# Sequence edits at the interface of a minibinder with ribosomal protein uL18

The site on large ribosomal subunit protein uL18, from the Patescibacteria group, poses a mixed chemical problem. Its strands expose aromatic and aliphatic side chains alongside backbone groups available for hydrogen bonding, while nearby loops carry lysine and arginine. A binder has to cover the nonpolar surface without leaving polar groups buried and unpaired. All structures and binding outcomes described here are computed, and none is measured.

Target sequence: MEDKFKKRSRRMARTKSRLPQTGNRLLVTRSCKYIFAQVIDIKTGKTLIGLSDRIFTAEKKEKMTKTENAKVFGEKFAKEAIGLKIKEVIFDRGGNLYHGRVKAFAEGAREGGLEF

Starting 87-residue minibinder: GPPPYEYRIKLEADDRKLPAIMFAFEDLLDRQGSDAVGEMIRDGDSLRMVLRTSKEIDAAAIKSALRDNGIDADVSREGNRITIRVR

Predicted starting complex, target first:
């Protein structure tokens, strides 16, 4: 209890100091149908690249599941990010649980070369 | 082959609204039955998307899709160049 209270008080008083001040955040946002992935420059809060699995995934195997498609999207997203010289990121689930499409995306992104 | 209609889209928006903006585009494309390929990359202070679609997109349809997704925006089009200014 005391350790949790101390951490909470410092966080509330120093929220900015508890977050990374530099680096790149990989944010995943999910709708019922689609995934939108962004790399965000933490210092500026600006998106460097943003891709939708509906719009970006050019190569799909016929009759892929949503999970299989999410993995392919993750790999291709990672390759695009690396082309912009982005390799190390801090993964942010965007409030989603780490399973299903979000987990598959993350696995694909690691296979595509992103480090997190 | 690639979808025949090419649009160069400039987004003037708070980056926190980008997921909702992209989902609005996806809703629009689904309603049209339109295939699409594209990417969104930051260019200085501007966020830009190059989007190729199998069916035409007009400014009114974009504005309506954005509103349906809770985004109030001015949308203008000149040829294949579209500017979206989110309020």
């Amino acid at each position: 209890m005391e350790d949790k209270f101390k951490k909470r008080s410092r966080r509330m008083a120093r929220t900015k100091s508890r977050l990374p001040q530099t680096g790149n955040r990989l944010l995943v946002t999910r709708s019922c149908k689609y995934i939108f992935a962004q790399v965000i420059d933490i210092k500026t809060g600006k998106t460097l690249i943003g891709l939708s699995d509906r719009i970006f995934t050019a190569e799909k195997k016929e009759k892929m599941t949503k999970t299989e498609n999410a993995k392919v999207f993750g790999e291709k997203f990672a390759k695009e990010a690396i082309g912009l010289k982005i390799k190390e990121v801090i993964f942010d689930r965007g409030g989603n649980l780490y399973h299903g499409r979000v987990k598959a995306f993350a696995e694909g992104a690691r296979e595509g070369g992103l480090e997190f | 082959g690639p979808p025949p209609y090419e649009y160069r889209i400039k987004l003037e928006a708070d980056d926190r609204k980008l997921p909702a903006i992209m989902f609005a585009f996806e809703d629009l494309l689904d309603r049209q039955g339109s295939d699409a390929v594209g990417e969104m990359i930051r260019d200085g202070d501007s966020l830009r998307m190059v989007l190729r679609t199998s069916k035409e997109i007009d400014a009114a349809a974009i504005k309506s899709a954005l509103r349906d997704n809770g985004i109030d925006a001015d949308v203008s089009r000149e040829g294949n160049r579209i500017t979206i200014r989110v309020r």

The starting binder meets the target mainly through helix 1, which lies across target Tyr34 and Phe36, and strand 2, which makes backbone hydrogen bonds to target Leu48, Gly50 and Ile55. Each mutant is built from, and compared with, the parent sequence, meaning the best design at that point.

## The loop after strand 2 and the far end of helix 1

The loop edit p.Asp45Asn leaves the modelled interface essentially unchanged. Binder Asp45 has no persistent contact with the target, and the asparagine only grazes target Lys46, so this peripheral charge appears to matter little. The parent sequence is retained.

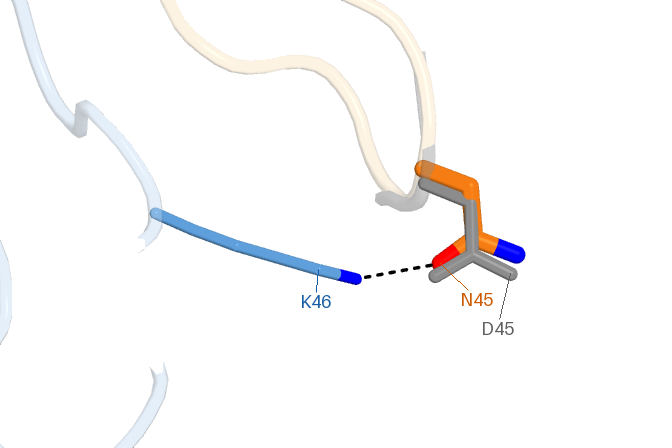
Binder edit p.Asp45Asn beside target Lys46, with the old side chain in gray, the new one in orange and the target in blue. Here and below, any dashes link polar atoms that lie close in one sampled model; the text counts only contacts that most of the models share.

With p.Leu29Ala in helix 1, the modelled interaction gets weaker. Leucine rests against target Arg54 and Ile55, whereas alanine scarcely reaches Arg54. Binder Leu51 also loses its contact with target Ile55, and binder Asp30 its salt bridge to target Lys33. The larger side chain probably supports a nonpolar cluster around Ile55, and it stays.

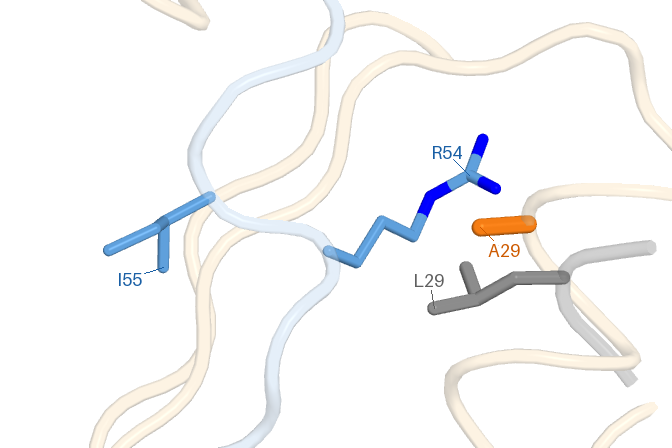
Binder edit p.Leu29Ala with target Arg54 and Ile55.

The modelled interface deteriorates with p.Asp30Val, at the next helix position. Aspartate forms salt bridges with target Lys33 and Arg54 and a hydrogen bond with target Tyr34, while valine merely leans on Arg54. Binder Asp27 picks up a salt bridge to target Lys33, but this apparently does not make up for the missing carboxylate. The edit is discarded.

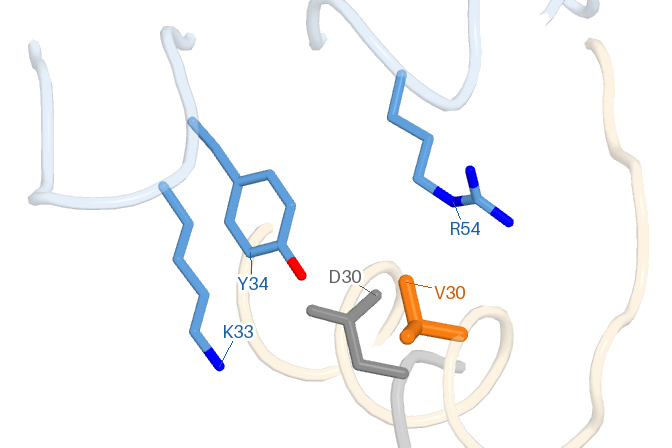
Binder edit p.Asp30Val with target Lys33, Tyr34 and Arg54.

One helical turn earlier, p.Glu26Gly makes the modelled interaction stronger. Glutamate lies against target Tyr34 and Arg54 and hydrogen bonds to target Ser52, but it also sits near the negative charge of target Asp53. Glycine instead makes a backbone hydrogen bond to Tyr34. Binder Asp27 gains hydrogen bonds to that tyrosine and takes over the salt bridge to target Lys33 from binder Asp30. Removing the side chain plausibly relieves repulsion and lets the helix settle against the target loop, despite glycine's usual cost in a helix. This mutant becomes the parent sequence.

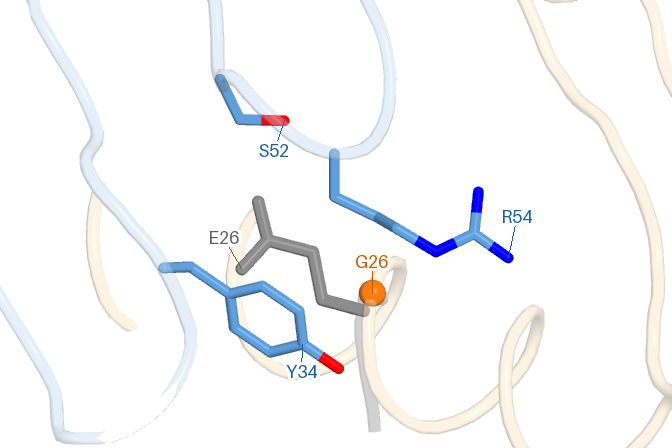
Binder edit p.Glu26Gly with target Tyr34, Ser52 and Arg54.

## Around target Thr47 and Leu48

In strand 2, p.Ile41Val has no appreciable effect on the modelled interface. Isoleucine brushes target Leu48, Ile49 and Leu84, and valine settles against Leu84 alone. Both are β-branched residues well suited to a strand, which may make them interchangeable here. Isoleucine is kept.

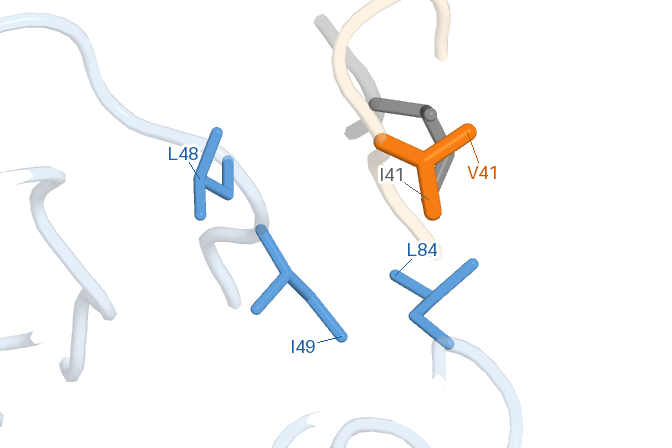
Binder edit p.Ile41Val with target Leu48, Ile49 and Leu84.

The helix 1 mutant p.Leu18Gln shows a weaker modelled interaction and is set aside. Both side chains lie against target Phe36 and Thr47, so the contacts alone do not explain the loss. One possibility is that a polar amide pays a desolvation cost beside the aromatic ring without gaining a hydrogen bond to the target.

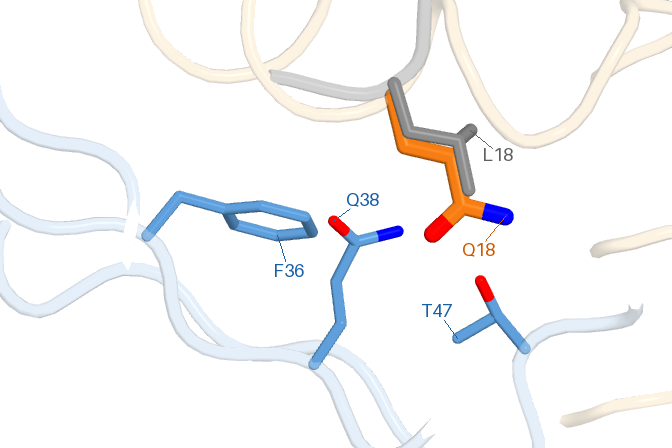
Binder edit p.Leu18Gln with target Phe36, Gln38 and Thr47.

The modelled interaction holds steady with p.Arg42Leu in strand 2. Arginine contacts target Lys46 and Leu48, donates a hydrogen bond to the backbone of target Thr47, and pairs its own backbone with that of Leu48. Leucine only skims Thr47 and Leu48, and the backbone bond between binder Met40 and target Gly50 disappears. Relief of the repulsion between arginine and target Lys46 may offset these losses. The edit is not carried forward.

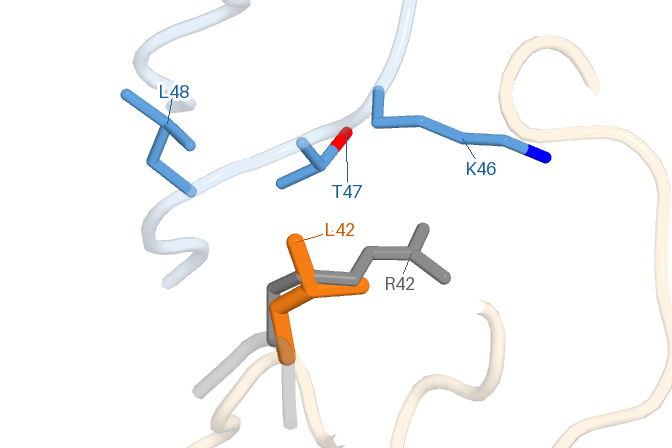
Binder edit p.Arg42Leu with target Lys46, Thr47 and Leu48.

## The target loops bearing Tyr34 and Ile55

Back in helix 1, p.Asp30His causes the modelled interface to deteriorate. In the current parent sequence, aspartate holds target Tyr34 by a hydrogen bond and target Arg54 by a salt bridge. Histidine makes only glancing contact with either, and binder Asp27 loses its backbone bond to the tyrosine. As with valine, loss of the negative charge is a likely cause, and aspartate remains.

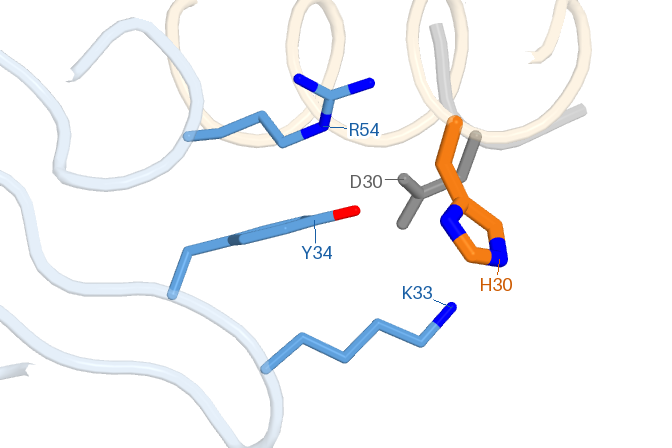
Binder edit p.Asp30His with target Lys33, Tyr34 and Arg54.

With p.Leu51Arg in strand 3, the modelled interaction gets much weaker. Leucine sits against target Ile55, which arginine hardly engages. The backbone bond from binder Gly38 to target Ile55 is also lost, as are the hydrogen bonds from binder Asp27 to target Tyr34. A long, charged side chain in this nonpolar spot seems to unsettle both strand 2 and helix 1. The mutant is rejected.

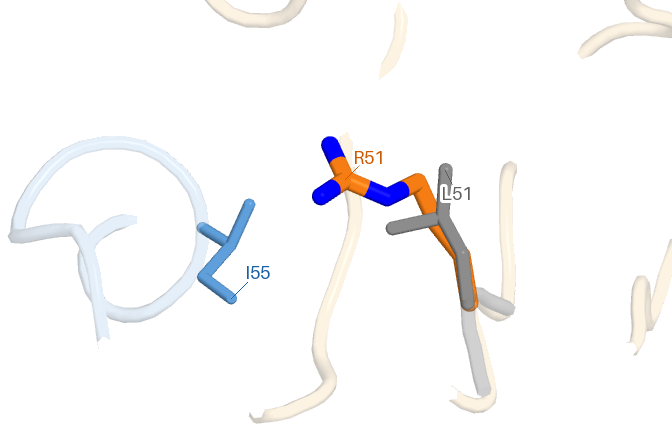
Binder edit p.Leu51Arg with target Ile55.

The modelled interface deteriorates sharply with p.Phe23Leu in helix 1. The phenyl ring spreads over target Thr29, Arg30, Ser31, Tyr34 and Phe36, of which leucine reaches only Ser31 and Tyr34. Binder Asp27 loses its bonds to target Lys33 and Tyr34, although binder Asp30 regains a salt bridge to the lysine. Hydrophobicity alone appears insufficient on a patch that suits a broad, flat ring, and phenylalanine is retained.

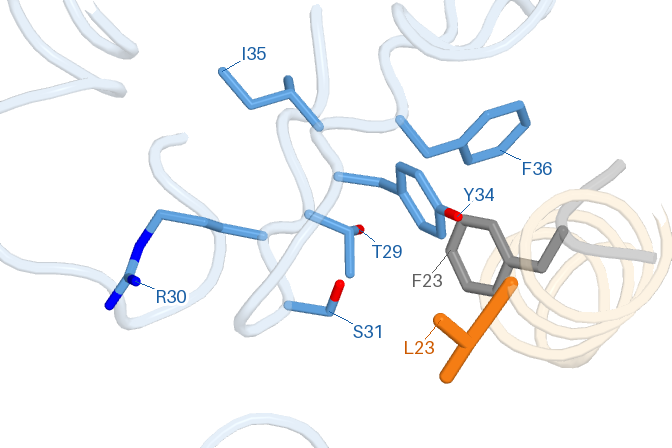
Binder edit p.Phe23Leu with target Thr29, Arg30, Ser31, Tyr34, Ile35 and Phe36.

## The flanks at target Lys46 and Arg54

The strand 2 edit p.Arg42Glu weakens the modelled interaction and is dropped. Although glutamate is opposite in charge to target Lys46, no salt bridge forms. Of arginine's interactions, only side-chain contact with target Leu48 survives, and binder Met40 loses its backbone bond to target Gly50. A new contact between binder Met49 and target Ile55 does not compensate. Since leucine tolerates similar losses, an unpaired carboxylate may be the added cost.

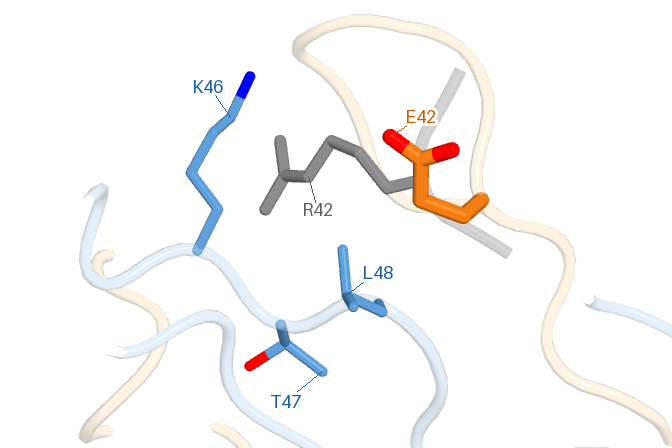
Binder edit p.Arg42Glu with target Lys46, Thr47 and Leu48.

At the same position, p.Arg42Pro makes the modelled interface deteriorate. Proline gives up the contacts with target Lys46, Thr47 and Leu48 for a faint touch on target Leu84, and the bond from binder Met40 to target Gly50 is again absent. Its ring restricts the backbone and removes the amide hydrogen, which probably distorts the strand in a way leucine does not. The parent sequence stands.

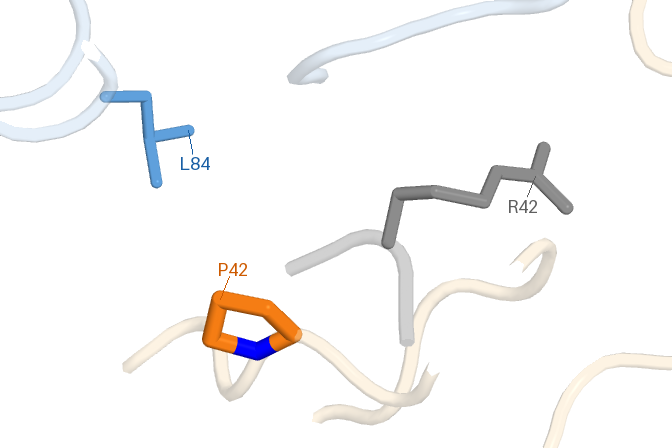
Binder edit p.Arg42Pro with target Leu84, the old binder superimposed on the new pose.

For the helix 1 mutant p.Asp30Phe, the modelled interaction is weaker. The ring only grazes target Tyr34 and Arg54, in place of aspartate's hydrogen bond and salt bridge, and binder Asp27 loses its backbone bond to the tyrosine. Valine, histidine and phenylalanine differ in shape yet all fall short, suggesting that the carboxylate is what counts. Aspartate is kept.

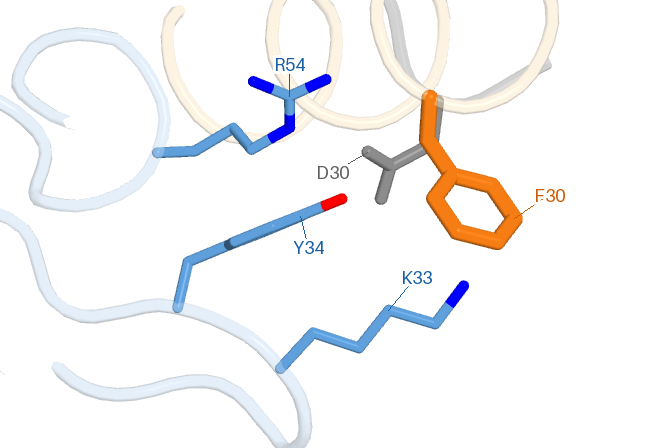
Binder edit p.Asp30Phe with target Lys33, Tyr34 and Arg54.

The modelled interface stays about the same with p.Arg42Thr, which is not adopted. Threonine preserves a hydrogen bond to the backbone of target Thr47 and contact with target Leu48, although the backbone pairing with target Leu48 and Gly50 is lost. It also removes the positive charge near target Lys46. Together with the leucine result, this suggests that uncharged residues compatible with a strand can stand in for arginine.

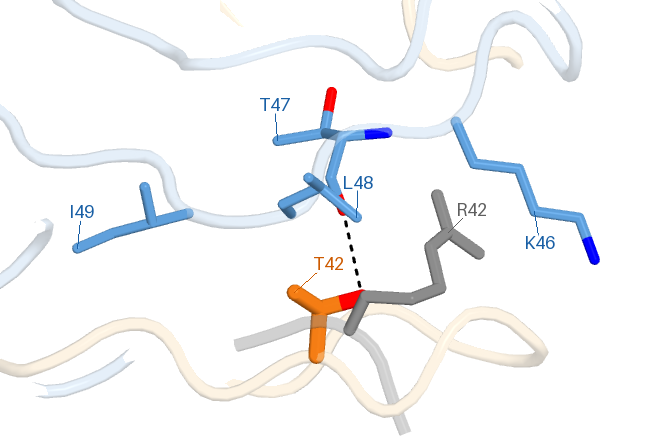
Binder edit p.Arg42Thr with target Lys46, Thr47, Leu48 and Ile49.

## The start of strand 2

With p.Gly38Tyr, the modelled interaction gets weaker. Glycine pairs with target Ile55 backbone to backbone. Tyrosine instead hydrogen bonds to the backbone of target Gly50 and Ser52 and lies against target Leu51 and Ile55, while binder Met40 and Arg42 lose their backbone pairing with the target. The bulky ring probably wedges the strands apart, at a cost its new contacts cannot repay. Glycine stays.

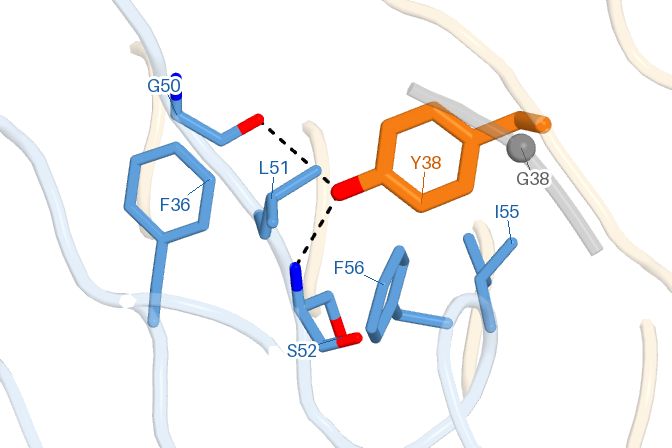
Binder edit p.Gly38Tyr with target Phe36, Gly50, Leu51, Ser52, Ile55 and Phe56.

With the neighboring edit p.Val37Glu, the modelled interface improves. Valine only brushes target Ile55, Phe56 and Ala58, whereas glutamate rests against target Thr57 and Ala58. No salt bridge appears, so the gain may come from the longer side chain reaching this loop, and the contacts leave the role of its charge unexplained. This mutant becomes the parent sequence.

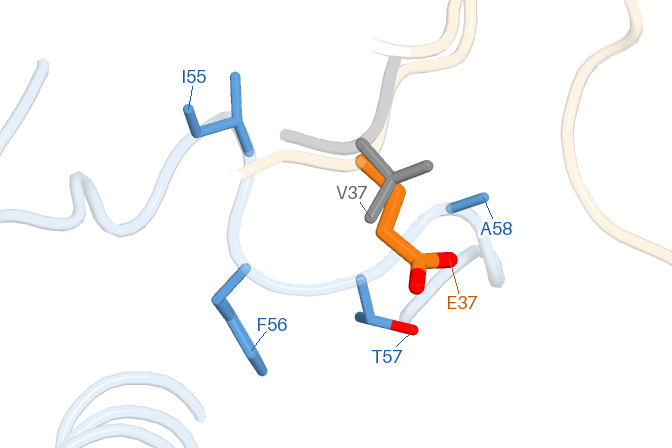
Binder edit p.Val37Glu with target Ile55, Phe56, Thr57 and Ala58.

## The whole interface

The best design carries p.Glu26Gly and p.Val37Glu. Its modelled interaction is much stronger than that of the starting design, and its interface is predicted with confidence.

Final sequence: GPPPYEYRIKLEADDRKLPAIMFAFGDLLDRQGSDAEGEMIRDGDSLRMVLRTSKEIDAAAIKSALRDNGIDADVSREGNRITIRVR

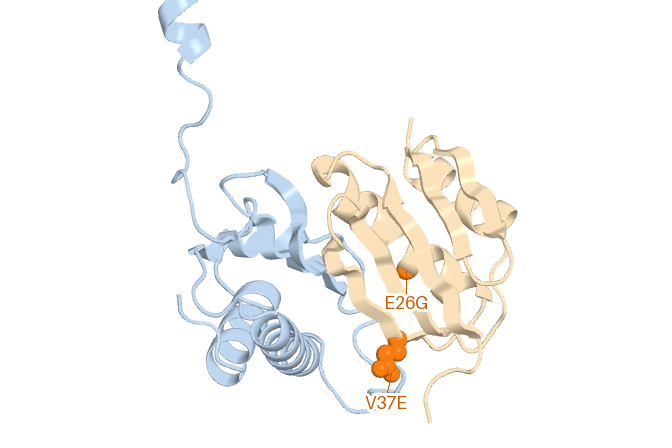
The final complex, with the target in pale blue, the binder in pale orange and side chains that differ from the start as orange spheres.

The predictions favor a binder with a nonpolar center: an aromatic ring at position 23 over the patch that includes target Tyr34 and Phe36, leucine at 18 beside target Phe36, and leucines at 29 and 51 near target Ile55. Around this center, they favor aspartate at binder position 30 for target Tyr34 and Arg54, and glycine over glutamate at 26, which appears to let binder Asp27 engage target Lys33 and Tyr34. Along binder strand 2, they favor glutamate over valine at 37 and glycine at 38 for close backbone pairing.

Binder positions 41 and 45 tolerate the conservative edits tried, and 42 accepts arginine, leucine or threonine. The predictions weigh most heavily against arginine at 51 and loss of the ring at 23. They also disfavor a polar residue at 18, a shortened side chain at 29, removal of the carboxylate at 30, bulk at 38, and glutamate or proline at 42.